Q: Which surface does this minibinder cover on its target, the IPT/TIG domain of human calmodulin-binding transcription activator 2?

The target sequence is: DFSPEWSYPEGGVKVLITGPWTEAAEHYSCVFDHIAVPASLVQPGVLRCYCPAHEVGLVSLQVAGREGPLSASVLFEYR

The starting binder is: QTAEEVIDEKFSEKDTDNISEKAVAEFLRVLRKEAGFSSAAGQSAKNLITTFRQTAKGLMSFKQWLKNFYKAAMQ

This is the structural model for those sequences.
Amino acid sequence: DFSPEWSYPEGGVKVLITGPWTEAAEHYSCVFDHIAVPASLVQPGVLRCYCPAHEVGLVSLQVAGREGPLSASVLFEYR
Amino acid sequence: QTAEEVIDEKFSEKDTDNISEKAVAEFLRVLRKEAGFSSAAGQSAKNLITTFRQTAKGLMSFKQWLKNFYKAAMQ
Repeated sequence: DFSPEWSYPEGGVKVLITGPWTEAAEHYSCVFDHIAVPASLVQPGVLRCYCPAHEVGLVSLQVAGREGPLSASVLFEYR
Repeated sequence: QTAEEVIDEKFSEKDTDNISEKAVAEFLRVLRKEAGFSSAAGQSAKNLITTFRQTAKGLMSFKQWLKNFYKAAMQ
């Protein structure tokens, strides 16, 4: 799961993502369409990233590591 | 009432196997009110419990894990 599911176009909104995130040495990132931002492992099972600025519309969001995607993509909205 | 106060009221350090979905849902309800729009309160109670069991069980209590989740949502 992740929340929130939308942001203002200015971005910078905190996004928390729950999942099987347990590898402290992994370089987690959140990928909004093609824009990767760093993700912090704040505790076992919880990642935090801050969404980038983006024009209004729907983008894909997924978690990625050093070797590529680690999750399926979900929709994230700029309003 | 803060969502952290709900944690202290509803959970003990021994709550690792008997985690009340209803109590977690109350925590999330209060967190949504406390945090407003940009909060992490869109999570489900069942998902939080499942995530804890899959990742942090054996490392810390659910109470402590939920307090860390609250801090991450509010900071």

A: It covers several β-strands and their adjoining loops. The binder's third and fourth helices lie against target Leu16, Thr18 and Gln43 through Val46, while a short strand and its flanking loops sit near the domain's N-terminus. All structures and outcomes here are computed predictions, not measurements, and real binding may differ.

Q: What happens with Val6Phe, Ser12Asp and Met60Ile in the binder?

A: The predicted effect is neutral, so the start remains the running best. Positions 6 and 12 make no lasting target contact before or after. In a loop, Met60 rests on target Pro44, whereas isoleucine only grazes target Gln43.

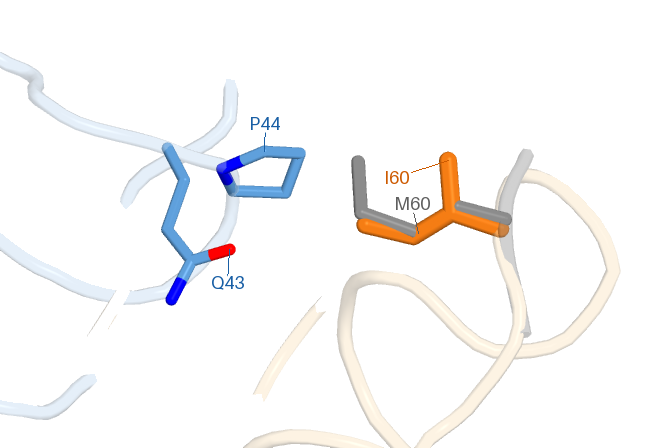
Met60Ile near target Gln43 and Pro44, with the old side chain gray, the new one orange and target residues blue. In every panel, a dashed line is a polar contact in that particular model; the text follows the consensus of the predictions, so the two can differ.

Q: What about Phe37Val, Thr55Leu and Met60Asn?

A: This is a poorer predicted binder, and it is dropped. The smaller loop residue Val37 loses target Tyr8, and Asn60 leaves target Pro44. In the third helix, Leu55 lacks threonine's hydrogen bond to the Pro44 backbone and its contact with target Gly45. Any of these losses could contribute.

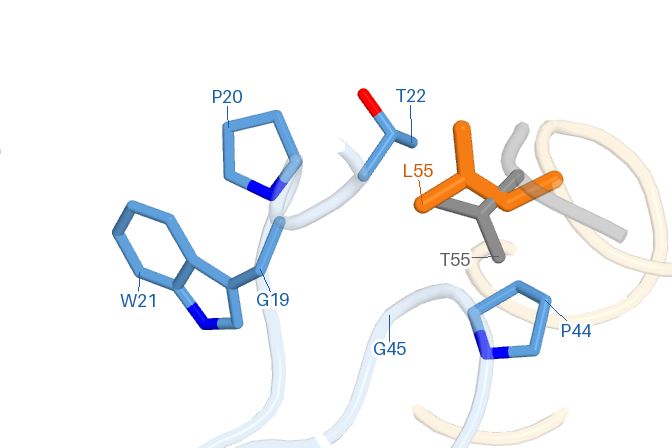
Thr55Leu beside target Pro20, Thr22, Pro44 and Gly45.

Q: And Gly42Ile, in the binder's strand?

A: Predicted binding is about the same, and the start stays. Isoleucine packs against target Ser3, which glycine hardly reaches, but binder Gln43 loses its hydrogen bond to that serine, perhaps offsetting the gain.

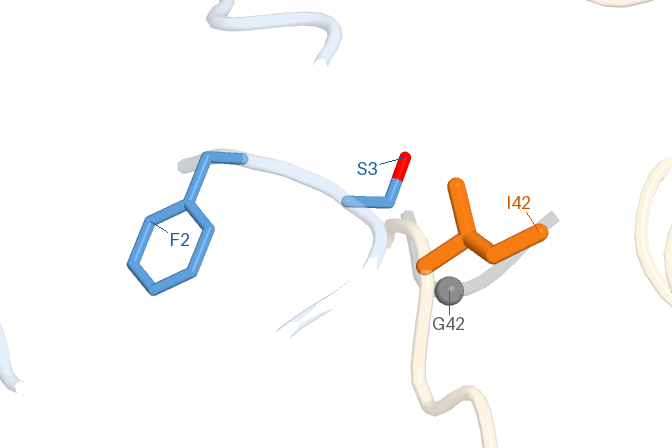
Gly42Ile with target Phe2 and Ser3.

Q: How do Trp65Tyr and Ala72Asp fare in the fourth helix?

A: The predicted effect is probably negative, so neither is kept. Tyrosine preserves the hydrogen bonds to target Gln43 and Pro44 but loses target Val46. Asp72 touches target Val42 in place of Leu16. A smaller ring and an added charge may both suit this nonpolar patch poorly.

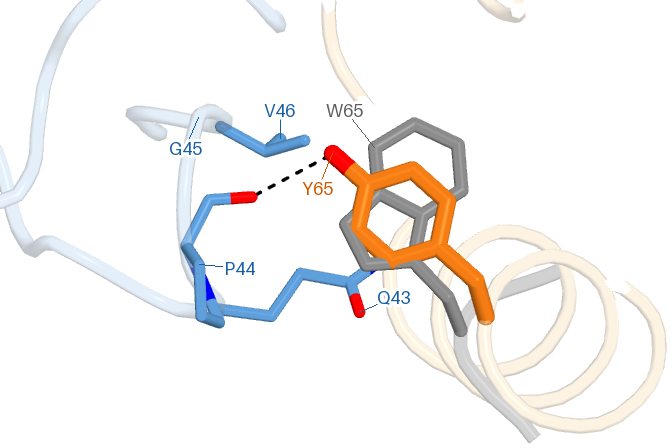
Trp65Tyr against target Gln43 through Val46.

Q: Suppose Phe37Glu, Gly42Ile and Gln43Ser come together?

A: The model sees little difference, and the start remains the running best. The pose does shift: Ile42 packs among target Phe2, Glu5, Val15 and Val74 and pairs with the Leu16 backbone. Ser43 hydrogen-bonds to target Thr18, and Glu37 to target Tyr8. Meanwhile, binder Asn47 and Ala56 lose target Asp1 and Pro44, respectively, which may cancel the benefit.

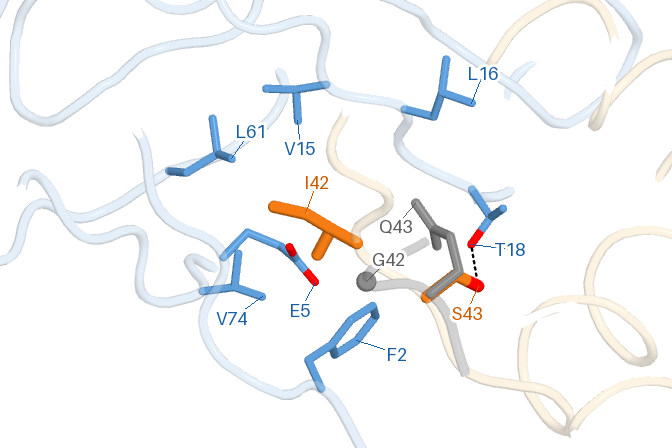
Gly42Ile and Gln43Ser near target Val15, Leu16 and Thr18, with the old binder laid onto the new pose.

Q: What does Phe37Glu do alone?

A: It leaves predicted binding essentially unchanged and is not retained. Phenylalanine lies against target Trp6, Tyr8 and Val13, while glutamate makes no persistent contact. That aromatic packing therefore seems dispensable.

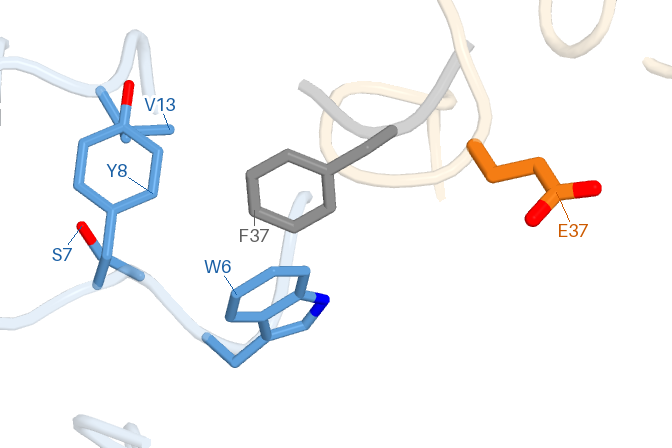
Phe37Glu with target Trp6, Tyr8 and Val13.

Q: What follows from Thr51Gln, Thr55Met and Gln75Trp?

A: This variant is expected to be a far weaker binder and is discarded. In the third helix, Gln51 trades target Gly45 for a hydrogen bond to the Gly19 backbone. Met55 keeps its packing but loses the hydrogen bond to target Pro44. The terminal residue's backbone bond moves from target Lys14 to Tyr50. Longer side chains may fit badly between the helix and the target's loops, though no mutation is isolated.

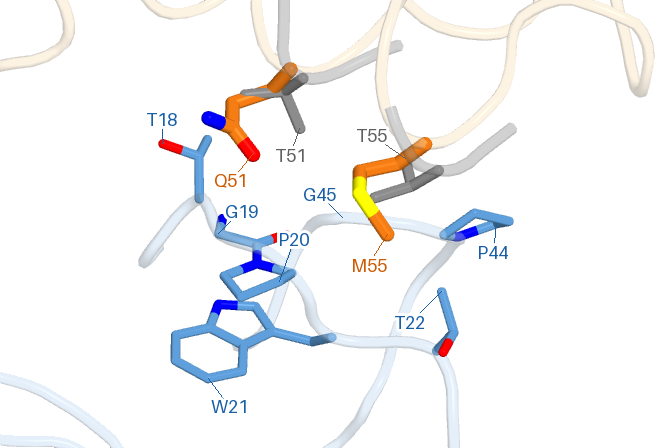
Thr55Met and Thr51Gln facing target Thr18, Gly19, Pro20 and Pro44.

Q: How about Ser38Lys with Gly42Ile?

A: The pair is predicted to stabilize the complex and gives the new running best. Lys38, in the loop before the strand, brushes target Val13 as well as Lys14. Position 42 moves from target Ser3 toward Thr18 and Val74, and binder Ala40 gains packing on target Glu5. Since Gly42Ile alone is neutral, Lys38 appears to matter, by itself or in combination, but these light contacts do not show why.

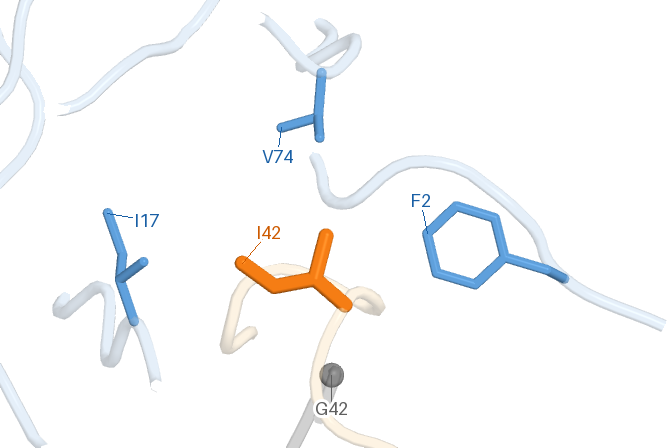
Gly42Ile near target Phe2, Ile17 and Val74, with the old binder laid onto the new pose.

Q: On that background, what does Leu48His do?

A: Its predicted effect is negligible, so leucine stays. Histidine, in the third helix, sits more fully against target Thr18, but the closer contact brings no evident advantage.

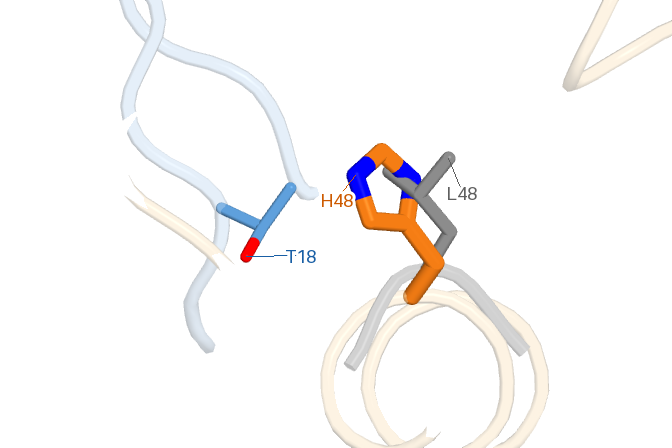
Leu48His beside target Thr18.

Q: And the step with Ser39Val, Ala41Ile and Thr55Val?

A: By the model, this design is more likely to bind, and it becomes the running best. Val39 packs on target Lys14 and Leu16, which serine only skims, while position 41 stays in light contact. Val55 gives up the hydrogen bond but still fits against target Pro20, Thr22 and Pro44. Binder Ile42 gains target Val15 and Leu61.

β-branched residues favor extended backbones, so Val39 and Ile41 may steady the strand, which here pairs with target Lys14 and Leu16. The credit belongs to the mutations as a group.

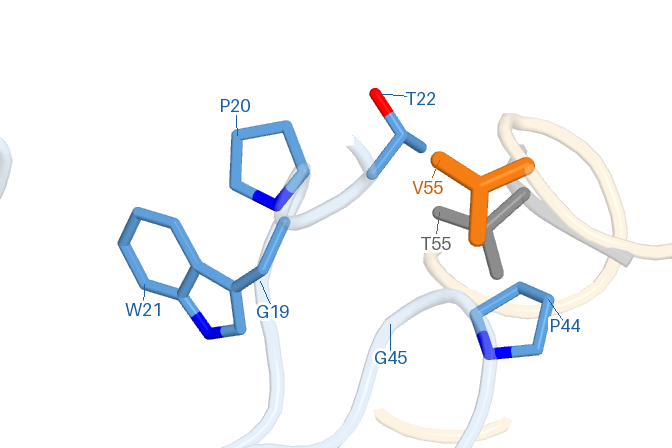
Thr55Val among target Pro20, Thr22 and Pro44.

Q: What comes of Phe37Trp, Val39Gln and Trp65Tyr?

A: Together they are predicted to destabilize the complex, and none is kept. Position 37 swaps target Trp6 for Tyr8, Gln39 loses target Leu16, and Tyr65 again loses target Val46. Thinner coverage of the Leu16 and Val46 patch is a plausible cause.

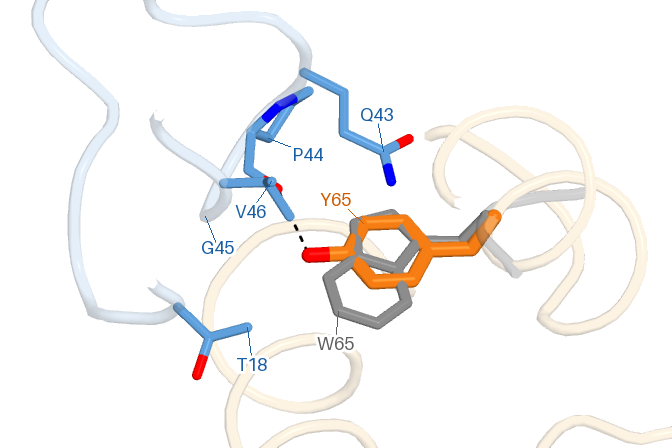
Trp65Tyr with target Gln43, Pro44 and Val46.

Q: What about Arg32Lys, Ala40Tyr and Thr51Ser?

A: The predicted effect is negative, so the running best stands. In the second helix, lysine fails to keep arginine's salt bridge to target Glu5. Tyr40 leaves target Val15 and reaches Trp6, Ser7, Val13 and Phe76. Ser51 hydrogen-bonds to target Thr18 and Gly19 but loses Gly45. The lost salt bridge, or the bulk at position 40, may outweigh the added contacts.

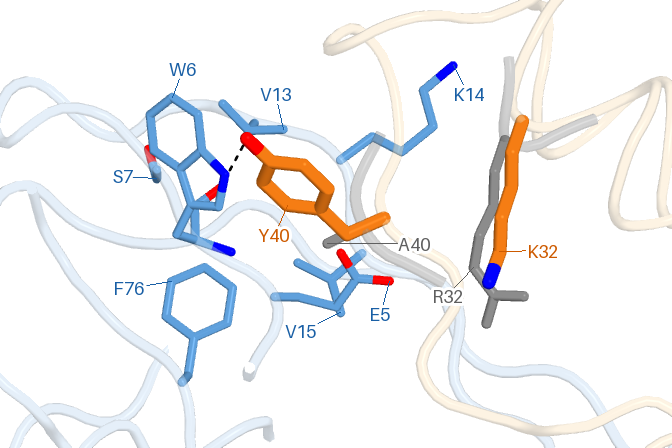
Ala40Tyr and Arg32Lys around target Glu5, Trp6, Val13 and Phe76.

Q: How do Lys38Met and Ile42Leu compare?

A: They give a comparable predicted binder and are not adopted. Position 38 bonds to target Lys14 through its backbone, which methionine also does. Leu42 keeps target Glu5, Val15 and Ile17, losing Leu61 and the backbone pairing with Leu16 at no apparent cost.

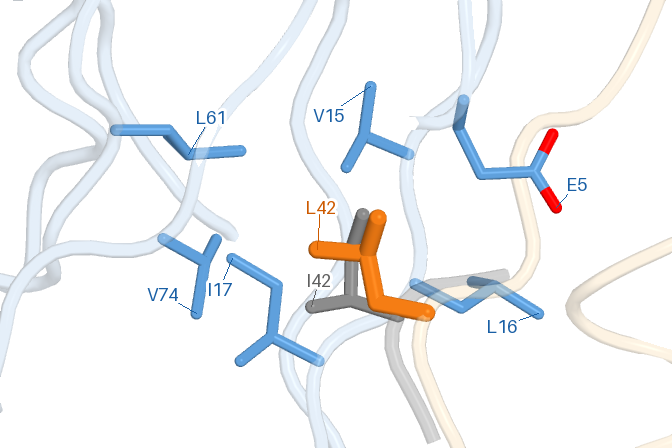
Ile42Leu among target Glu5, Val15, Ile17 and Leu61.

Q: And Gln43Ser alone, just after the binder's strand?

A: This is expected to be a stronger binder and takes over as the running best. Glutamine hydrogen-bonds to the backbone of target Leu16 and lies against Ile17 and Thr18. Serine instead hydrogen-bonds to Thr18 while packing on it, and binder Ile42 gains a backbone bond with Thr18, though it loses target Val15. The shorter side chain may let the strand pairing extend. Its earlier appearance in a neutral combination suggests that context matters.

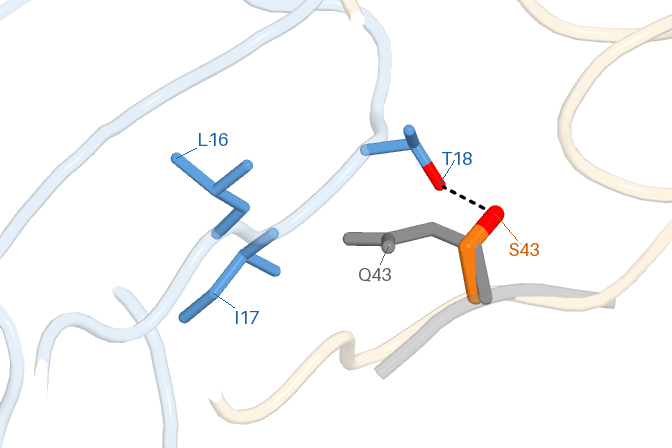
Gln43Ser alongside target Leu16, Ile17 and Thr18.

Q: What does Phe37Glu do in this setting?

A: Predicted binding holds level, and phenylalanine stays. Either side chain rests on target Trp6, again suggesting that this position needs no ring.

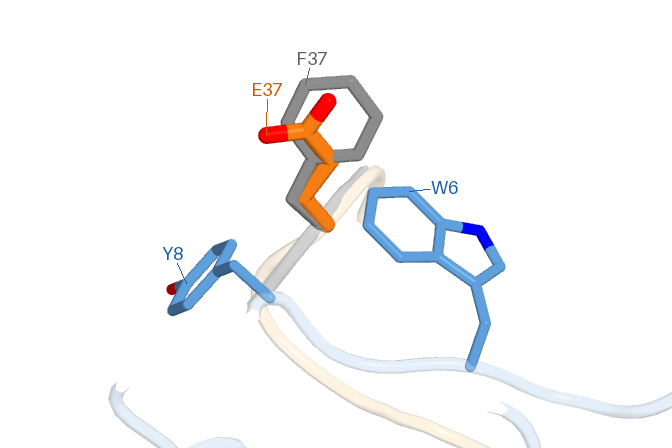
Phe37Glu near target Trp6 and Tyr8.

Q: What about Trp65Phe?

A: The design is about as likely to bind, by the model, so tryptophan remains. Phenylalanine loses the hydrogen bond to target Pro44 but keeps packing on target Gln43 and Val46. Tyrosine keeps that bond and loses Val46, hinting that the packing matters more, although tyrosine appears only alongside other mutations.

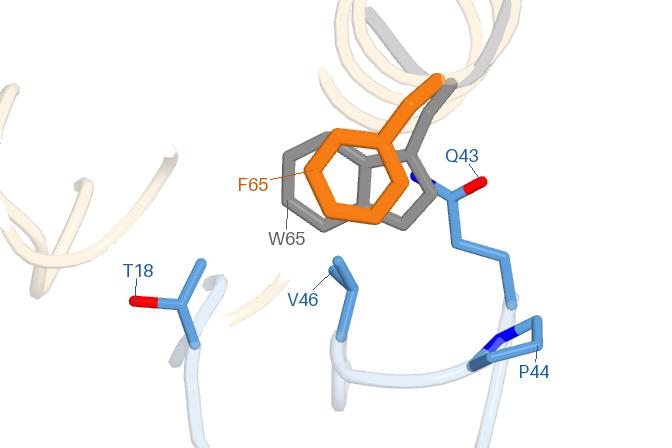
Trp65Phe against target Gln43, Pro44 and Val46.

Q: And Ala40Ser, within the strand?

A: The predicted effect is neutral, and alanine is kept. Serine preserves the packing on target Glu5 and Val15 and its own backbone pairing. It adds a hydrogen bond to the target Trp6 backbone, while binder Lys38 loses its bond to target Lys14.

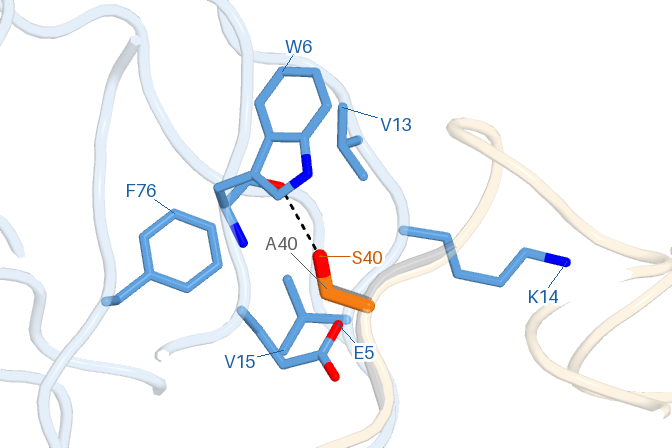
Ala40Ser with target Glu5, Trp6, Lys14 and Val15.

Q: Which design is best overall?

A: The one carrying Ser38Lys, Ser39Val, Ala41Ile, Gly42Ile, Gln43Ser and Thr55Val. It is a far better predicted binder than the start, with a confidently modelled interface.

Its sequence is: QTAEEVIDEKFSEKDTDNISEKAVAEFLRVLRKEAGFKVAIISSAKNLITTFRQVAKGLMSFKQWLKNFYKAAMQ

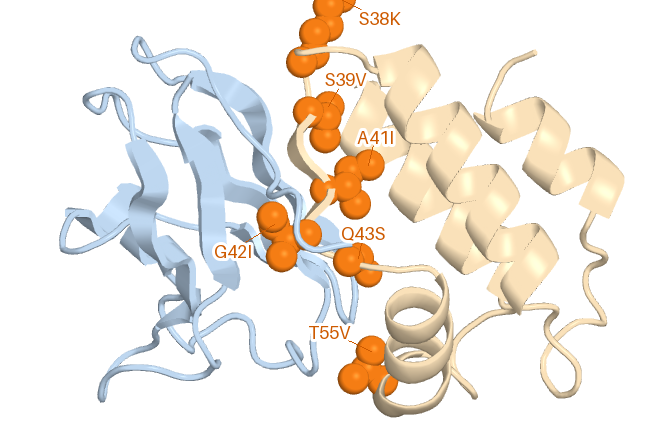
The whole final complex, with the target pale blue, the binder pale orange and side chains that differ from the start as orange spheres.

Q: So what does this target want from a binder?

A: The predictions favor binder residues 38 to 42 pairing, backbone to backbone, with target Lys14, Leu16 and Thr18. That stretch does well with β-branched residues at 39 and 41, alanine or serine at 40, and isoleucine or leucine at 42, followed by serine at 43. Nearby, binder Arg32 supplies a salt bridge to target Glu5.

On the helices, they favor compact Thr51 and Val55 against the target's loops, and tryptophan or phenylalanine at 65, which joins Phe69 and Ala72 in covering target Val46 and Leu16. Binder positions 37 and 48 look more tolerant. Judging from combined mutations, the things to avoid are long side chains at 51 and 55, bulk at 40, loss of the salt bridge, and polar replacements that uncover target Leu16 or Val46.